# Side-chain edits in a minibinder against a RatA family toxin

The starting design was a 92-residue, three-helix minibinder, modelled with all its helices touching the target, a type II toxin-antitoxin system RatA family toxin from a Gammaproteobacteria bacterium. Every structure and outcome here reflects a computed view of the interface, not a laboratory measurement.

Target sequence: MPAHATRRTLPWSCEQLFDLAADVERYPEFIPGWQNVRVLERSNNRLTVEQCLGLGPLQHCFTSSAVLERPSRLTVSSSDEPFRELHIEWLFEAAGNHCITTLTVSLEIDNPLLENAAETLFILGSDDIIARFEQRAREVFGVNHDNSRE

Starting design: MSEEEKEEAKEKFELVKKAVYELFKNARIYGKKMAEKGVDVDEFLKDIDEIEKEFEKQVKEQEKKGLEGFGVLQLGAVVLVLHAVKKLEKLQ

The predicted pose of the binder on its target:
């Protein structure tokens, strides 16, 4: 299946949004299911990250590599079990005082019976990730034109 | 959140639940195929049961809080099931 991309035009700078996305150790604070994130190594524009995904007390941890091209691109990849390949890409494109934010997620696994359902759930997960990211940005950076006029 | 955004989140939430239950179903089918090959699937099936039970618990908790920002609980389900599959495959 091809990669899935989710796009939102957000009312913050690309630098702010990039820095929020790159602060991976904060993800457990606002993304249910994302647990126990630790940056194992940081050098130049690269991070090695250990994170756990799970359901309550159940979790599985894996390692990923992140490449940071501030403020426009953040790429995350893993070939750690249970993935053949996991790829996540954030793109941030300035549009005036807004930032066009695109999240692309793709997954490959080696089990044909499970592949379609697993890929579908990871694709759907990109929408959930960017929604939680936007909610966090509102909390951290504030809002200019939200629905407060109601 | 607007009414349209709330309805869209509810529709997305139902799609995610359906896909997660399909994942559990397919994992159990995979276990049956492995059992037909002579693999001991008892631990694997217990793992799937535990993951499903915890997913149902987390879904109920999220429904109590409303449907905004379901998060990536479905990704947790996927990773846990795939990990259980990898453990099963190492028994062969």
């Amino acid at each position: 299946m091809p990669a899935h991309a989710t796009r939102r035009t957000l009312p913050w700078s690309c630098e702010q949004l990039f820095d929020l996305a790159a602060d991976v150790e904060r993800y457990p604070e606002f993304i249910p299911g994302w647990q126990n994130v630790r940056v194992l190594e940081r050098s130049n524009n690269r991070l090695t990250v250990e994170q756990c995904l799970g359901l309550g007390p159940l979790q599985h941890c894996f390692t990923s590599s992140a490449v940071l091209e501030r403020p426009s691109r953040l790429t995350v990849s893993s070939s750690d079990e249970p993935f053949r390949e996991l790829h996540i890409e954030w793109l941030f494109e300035a549009a005036g005082n807004h930032c066009i934010t695109t999240l692309t997620v793709s997954l490959e696994i080696d089990n044909p019976l499970l592949e379609n359902a697993a890929e579908t759930l990871f694709i759907l997960g990109s929408d959930d990730i960017i929604a939680r990211f936007e909610q966090r940005a509102r909390e951290v950076f504030g809002v200019n034109h939200d629905n407060s006029r109601e | 959140m607007s009414e349209e955004e709330k309805e869209e989140a509810k529709e997305k939430f139902e799609l995610v639940k359906k896909a997660v239950y399909e994942l559990f179903k397919n994992a159990r089918i995979y276990g049956k195929k492995m059992a037909e090959k002579g693999v001991d699937v008892d631990e694997f099936l217990k793992d799937i049961d535990e993951i499903e039970k915890e997913f149902e618990k987390q879904v109920k908790e999220q429904e109590k809080k409303g449907l905004e920002g379901f998060g990536v609980l479905q990704l947790g389900a996927v990773v846990l099931v795939l990990h259980a599959v990898k453990k099963l495959e190492k028994l062969q």

Helix 1 of the binder lay along target Leu113, Leu121 and Leu124, and helix 2 rested on target Leu55 and Leu58. Helix 3 set Leu75, Val78, Val79 and Leu82 against a largely hydrophobic surface spanning the target's helices, strands and loops. Throughout, residues belong to the binder unless marked as the target's.

1. The first round changed Glu54 to Lys, Leu82 to Phe, Lys86 to Ser and Glu89 to Leu, and the variant lost to the starting design on predicted affinity. Phe82 additionally reached target Asn111 and Ala118, and Ser86 hydrogen-bonded to target Glu81. However, position 54 left target Leu55, and His83 lost its hydrogen bond to target His60. The larger ring may have unsettled helix 3.

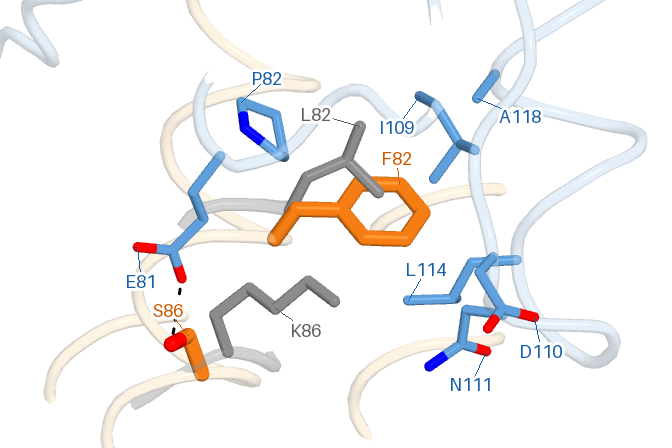
Leu82 to Phe and Lys86 to Ser are shown with old side chains gray, new ones orange, and target residues, including Glu81, Asn111 and Ala118, blue. Each close-up shows one of several predicted models, with close polar atoms joined by dashes; the text counts only contacts that most of the models share.

2. Carrying Met1 to Glu, Ile51 to Val, Val72 to Leu and Ala77 to Val, the binder was predicted to attach about as firmly as before. Leu72 stayed against target Ile31 and Ile129 but lost the backbone hydrogen bond to target Pro32. Val77 met target Leu55 as Phe55 withdrew from it, suggesting an even exchange of hydrophobic contact.

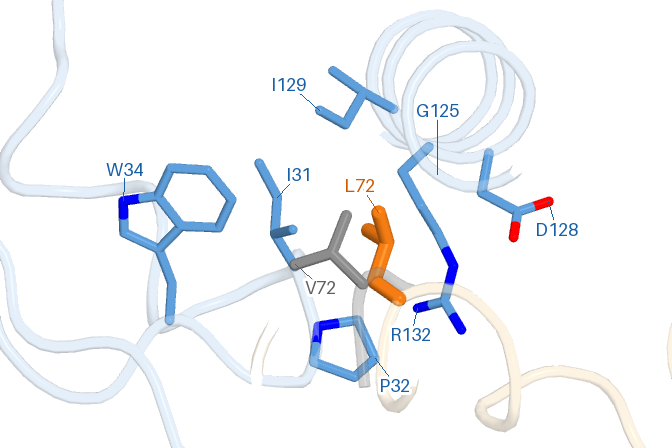
Val72 to Leu is shown among target Ile31, Pro32, Asp128 and Ile129.

3. Introducing Val16 to Leu, Ala27 to His, Glu68 to Arg and Glu89 to Ile brought a decline in predicted binding. Position 16 moved from target Leu124 to target Leu121, which Ala19 and Val20 no longer touched. Although His27 reached target Leu113 and Leu114, the binder shifted, perhaps because bulkier side chains altered the seating of helix 1.

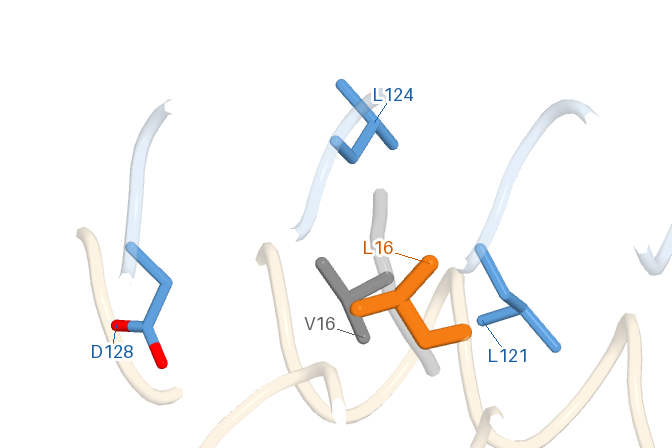
Val16 to Leu is shown beside target Leu121, Leu124 and Asp128.

4. Against the running best, still the starting design, the variant with Asn26 to Thr, Phe55 to Gln, Leu73 to Tyr and Leu80 to Ser roughly tied on predicted affinity. Ser80 exchanged leucine's contacts with target Gly54, Leu55, Leu58 and Gln59 for a hydrogen bond to target His60. New backbone hydrogen bonds from Gly71 and Val72 to target Asp128 may have helped offset the lost packing.

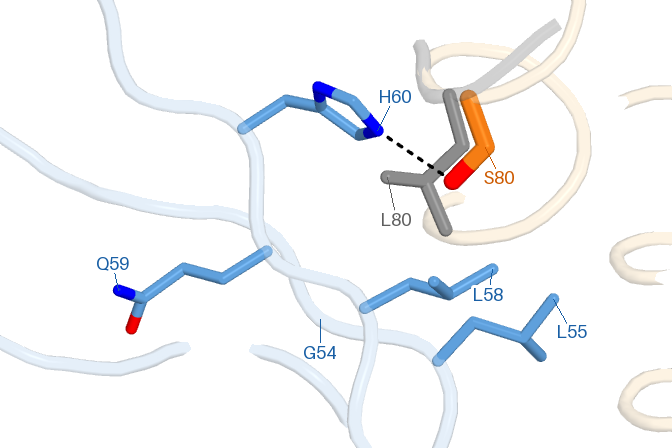
Leu80 to Ser is shown with target Leu55, Leu58, Gln59 and His60.

5. With Val20 to Met and Leu73 to Gln, the binder was expected to attach more firmly, and it became the running best. Met20 touched target Leu121, as valine had, while Gln73 kept target Pro32 and released target Leu55. Helix 1 gained contact with target Leu114 and Ala117, and Asn26 hydrogen-bonded to the backbone of target Leu113. Better seating of that helix was a plausible cause, though neither edit could be credited alone.

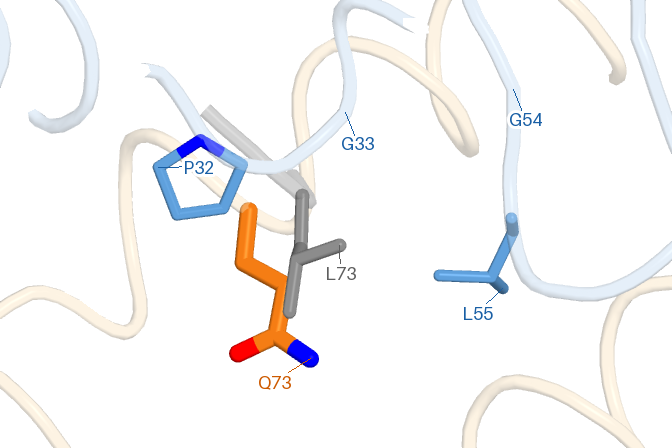
Leu73 to Gln is shown near target Pro32, Gly33, Gly54 and Leu55.

6. Changing Ala27 to Tyr, Glu54 to Asp, Phe55 to Asp and Val72 to His produced a steep decline in predicted binding. Val72 had rested on target Pro32, Asp128 and Ile129, whereas His72 only grazed that patch and lost the backbone hydrogen bond. Lys12 and Asn26 also lost hydrogen bonds to the target backbone. Asp55 changed no contact, but its charge may have been unwelcome beside hydrophobic target Leu55.

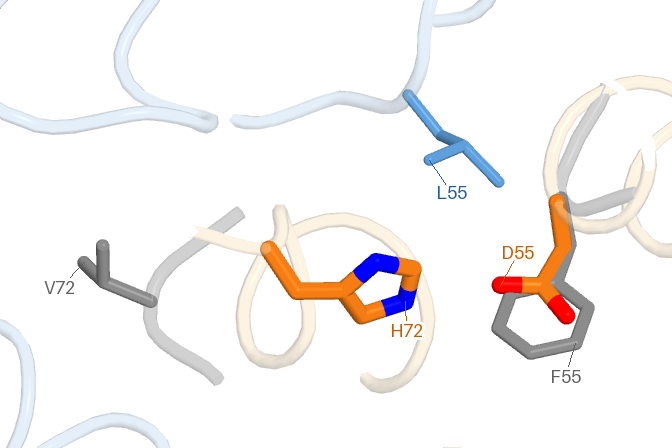
Val72 to His and Phe55 to Asp are shown with target Leu55, the old binder overlaid on the new pose.

7. The variant with Asn26 to Leu, Val72 to Ala, His83 to Gln and Leu91 to Lys drew about level with the running best on computed affinity. Ala72 gave up target Pro32 and Ile129 but kept its backbone hydrogen bond to target Asp128, which needs no large side chain. Position 83 switched its hydrogen bond from target His60 to target Glu81, possibly an even trade.

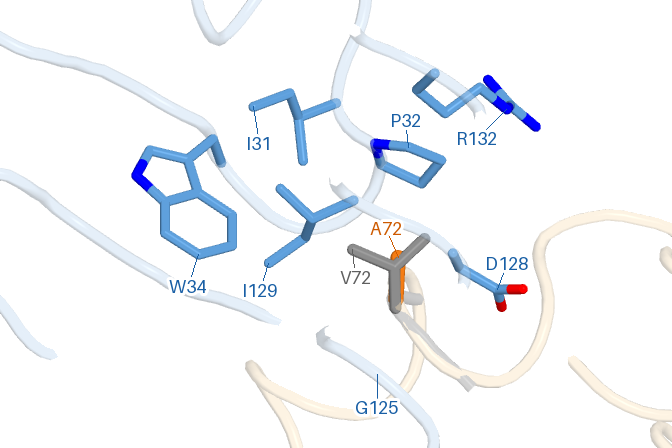
Val72 to Ala is shown among target Pro32, Asp128 and Ile129.

8. Carrying Val16 to Thr, Met20 to Ala, Val72 to Phe and Ala77 to Pro, the binder was modelled as attaching with similar firmness. Thr16 drew back from target Leu124, and Phe72 merely brushed target Asp128. Ala20 still reached target Leu121, and Pro77 stayed on target Leu55. Fresh contacts, including Ala19 with target Thr120 and Gln74 with target Leu124, may have compensated.

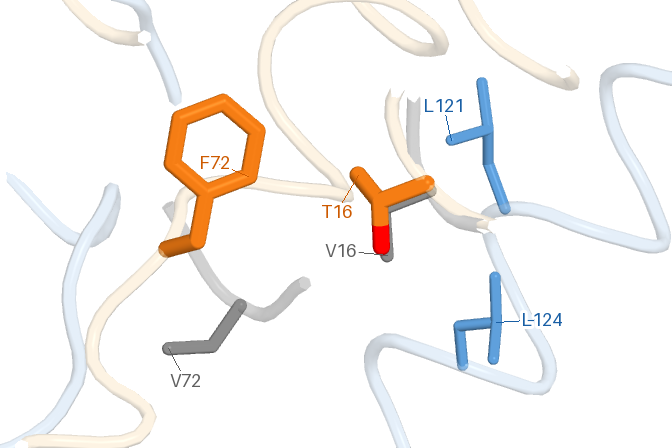
Val72 to Phe and Val16 to Thr are shown with target Leu121 and Leu124, the old binder overlaid on the new pose.

9. Introducing Glu22 to Ile and Leu82 to Lys lowered predicted binding. Ile22 preserved the contact with target Ala117. Lys82 formed a salt bridge with target Asp110 but abandoned target Ile109 and Leu114, while Lys12 and Val72 lost their bonds to target Asp128. The new ion pair probably could not repay the loss of leucine's hydrophobic fit.

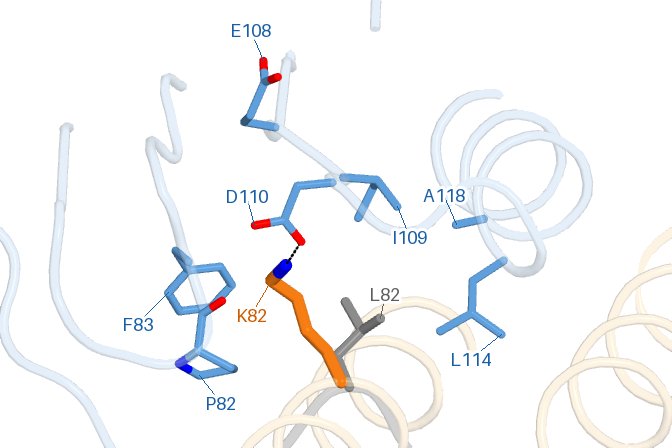
Leu82 to Lys is shown among target Pro82, Ile109, Asp110 and Leu114.

10. Against the running best, the variant with Leu75 to Phe and Val79 to Phe lost on predicted affinity. Both rings kept the earlier contacts, with Phe75 adding target Ser126 and Ile129 and Phe79 adding target Phe83. The contacts alone did not explain the decline, although rigid rings may have crowded space that smaller side chains already filled.

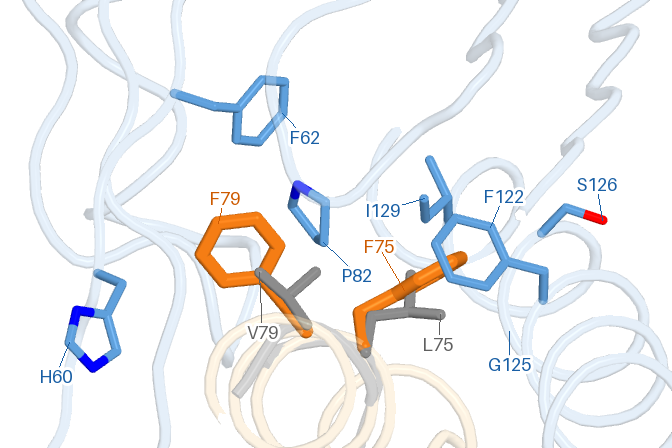
Leu75 to Phe and Val79 to Phe are shown with target His60, Phe62, Phe122 and Ile129.

11. With Gln73 to Tyr, Val78 to Tyr, His83 to Met and Lys86 to His, the binder was predicted to hold less firmly. Tyr78 extended to target Leu107 and Tyr73 to target Leu55. However, Met83 lost the hydrogen bond to target His60, and His86 traded a salt bridge with target Asp110 for a hydrogen bond to target Glu81. The added packing apparently failed to cover these losses and others along helix 1.

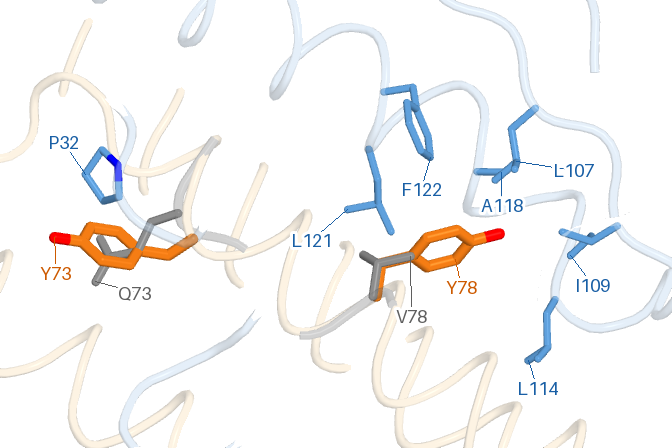
Val78 to Tyr and Gln73 to Tyr are shown with target Pro32, Leu107, Leu121 and Phe122.

12. Changing Ala19 to Trp, Met20 to Ile, Tyr30 to Leu and Leu82 to Ser gave a decline in computed binding. Trp19 added target Ala117, but Ile20 made no lasting contact. Ser82 hydrogen-bonded to target Asn111 while leaving target Ile109 and Leu114. As with lysine in round 9, a polar bond seemed a poor substitute for leucine's fit.

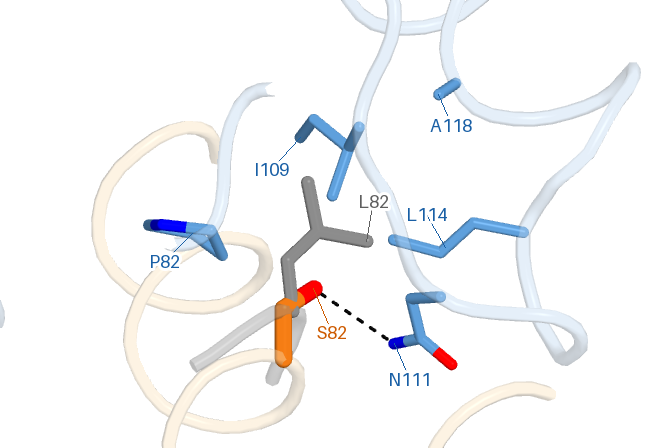
Leu82 to Ser is shown among target Pro82, Ile109, Asn111 and Leu114.

13. The variant with Leu23 to Gln, Tyr30 to Arg, Glu54 to Phe and Leu80 to Lys lost heavily to the running best on predicted affinity. Gln23 no longer reached target Leu121, and both Phe54 and Lys80 left target Leu55, although the lysine hydrogen-bonded to the backbone of target Gln59. The binder shifted, plausibly because separate hydrophobic patches had been disturbed at once.

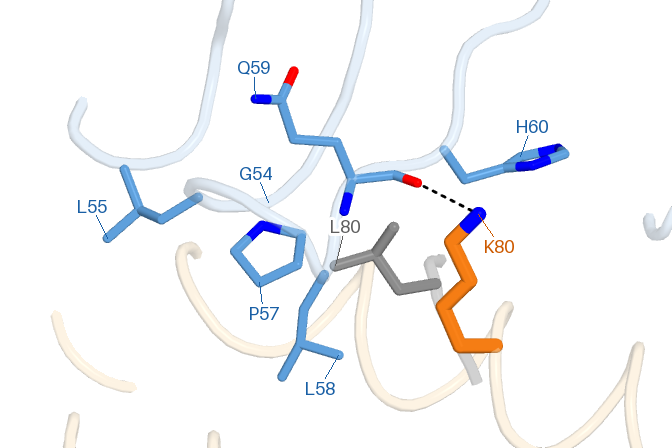
Leu80 to Lys is shown beside target Leu55, Leu58 and Gln59.

14. Carrying Glu54 to Asp and Gln73 to Leu, the binder was expected to attach less firmly. Asp54 kept target Leu55 but lost target Pro57 and Leu58, while Leu73 touched target Pro32 as glutamine had. Shorter reach at position 54 may have mattered, but aspartate had kept those contacts in round 6, so the return to leucine could also have been responsible.

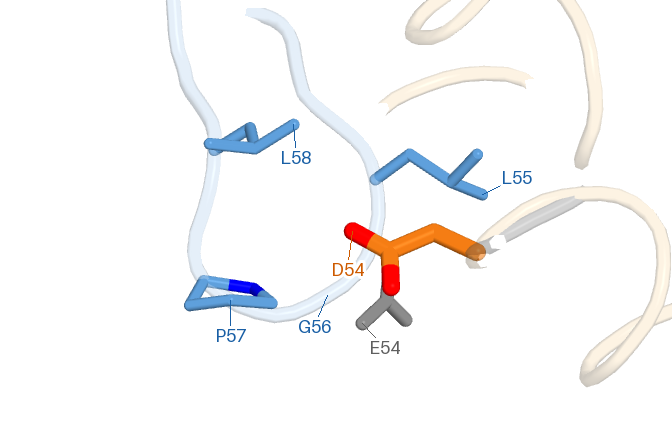
Glu54 to Asp is shown beside target Leu55, Gly56, Pro57 and Leu58.

15. Introducing Lys12 to Thr, Gly71 to Ala, Val72 to Ala and His83 to Gln improved predicted binding and gave a new running best. Thr12 relinquished target Leu124 and Asp128, and Ala71 settled against both. Gly69 joined Ala71 and Ala72 in backbone hydrogen bonding to target Asp128, whose negative charge suited the exposed amides at the start of helix 3. Gln83 hydrogen-bonded to both target His60 and Glu81. The edits at 72 and 83 had been part of a tie in round 7, which pointed toward those at 12 and 71 without isolating them.

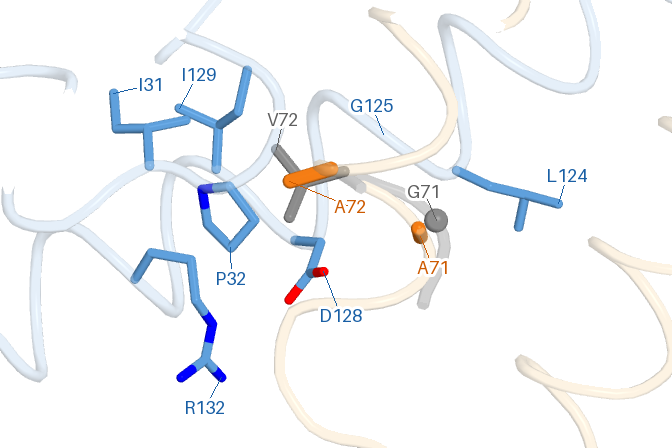
Val72 to Ala and Gly71 to Ala are shown with target Pro32, Leu124, Asp128 and Arg132.

16. Against the new running best, the variant with Tyr30 to Phe, Ala72 to Gly, Gln73 to Lys and Leu80 to Ile roughly tied on modelled affinity. Phe30 kept tyrosine's contacts, Gly72 its backbone bond to target Asp128, and Ile80 all of leucine's partners except target Leu55. Lys73 lost the hydrogen bond to target Gly54 and approached the like charge of target Arg132. Renewed packing of Asn26 and Ile29 against target Leu113 may have balanced this.

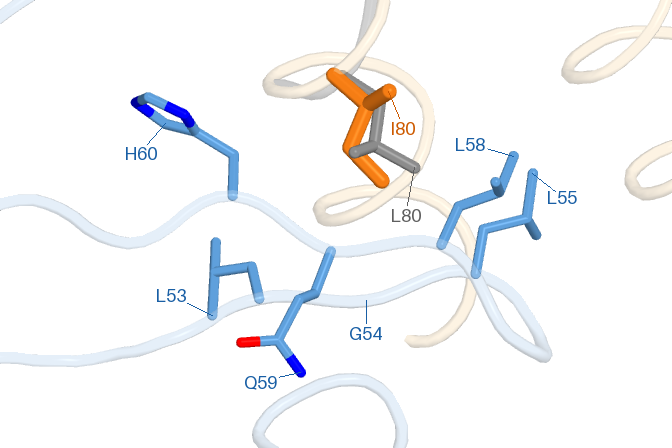
Leu80 to Ile is shown with target Gly54, Leu55, Leu58 and Gln59.

17. With Tyr30 to Lys and Glu89 to Lys, the binder was predicted to attach with about equal firmness. Lys30 only skimmed target Asn111 and Leu113, but Asn26 and Ile29 again closed on the latter. Lys89 replaced a hydrogen bond to target Asn111 with one to the backbone of target Asp110, suggesting an adaptable part of the interface.

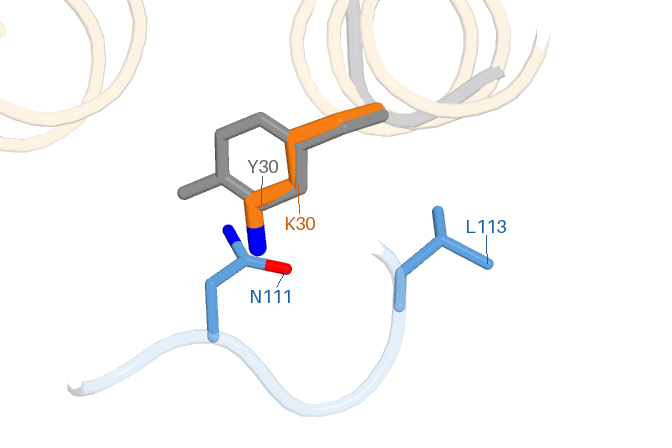
Tyr30 to Lys is shown beside target Asn111 and Leu113.

The overall best design came from round 15 and was predicted to bind far better than the start. It combined Val20 to Met and Leu73 to Gln with Lys12 to Thr, Gly71 to Ala, Val72 to Ala and His83 to Gln.

Final design: MSEEEKEEAKETFELVKKAMYELFKNARIYGKKMAEKGVDVDEFLKDIDEIEKEFEKQVKEQEKKGLEGFAAQQLGAVVLVLQAVKKLEKLQ

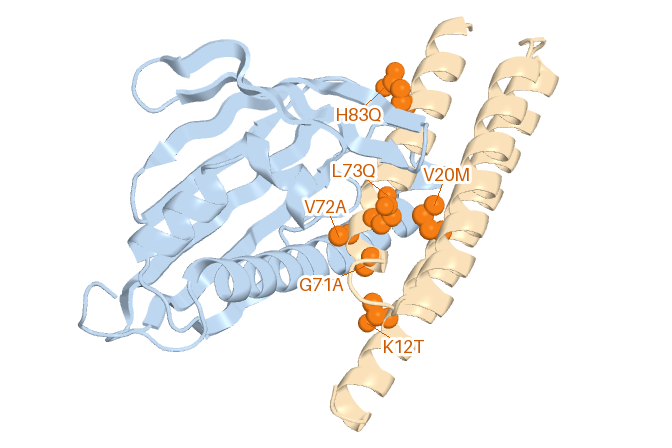
The final complex is shown with the target pale blue, the binder pale orange and side chains differing from the start as orange spheres.

For this target, the predictions favored medium-sized aliphatic side chains on helix 3: Leu75 and Val78 against target Phe122, Val79 against target Leu53, and Leu82 against target Ile109 and Leu114. On helix 1, nonpolar Val16, Ala19, Met20 and Leu23 covered target Leu121 and Leu124. Around this core, the predictions favored small residues at 71 and 72 with their backbone offered to target Asp128, hydrogen-bonding glutamines at 73 and 83, Lys86 near target Asp110, and Glu54 along target Leu55, Pro57 and Leu58.

Because edits always came in groups, the warnings remained inferences. Predicted binding fell whenever aromatic rings entered positions 75, 78 or 79, and whenever Leu82 or Glu54 was replaced. The steepest falls accompanied new charges near target Leu55, at position 55 or 80. Overall, the predictions favored a close hydrophobic fit bordered by well-placed polar bonds over added bulk.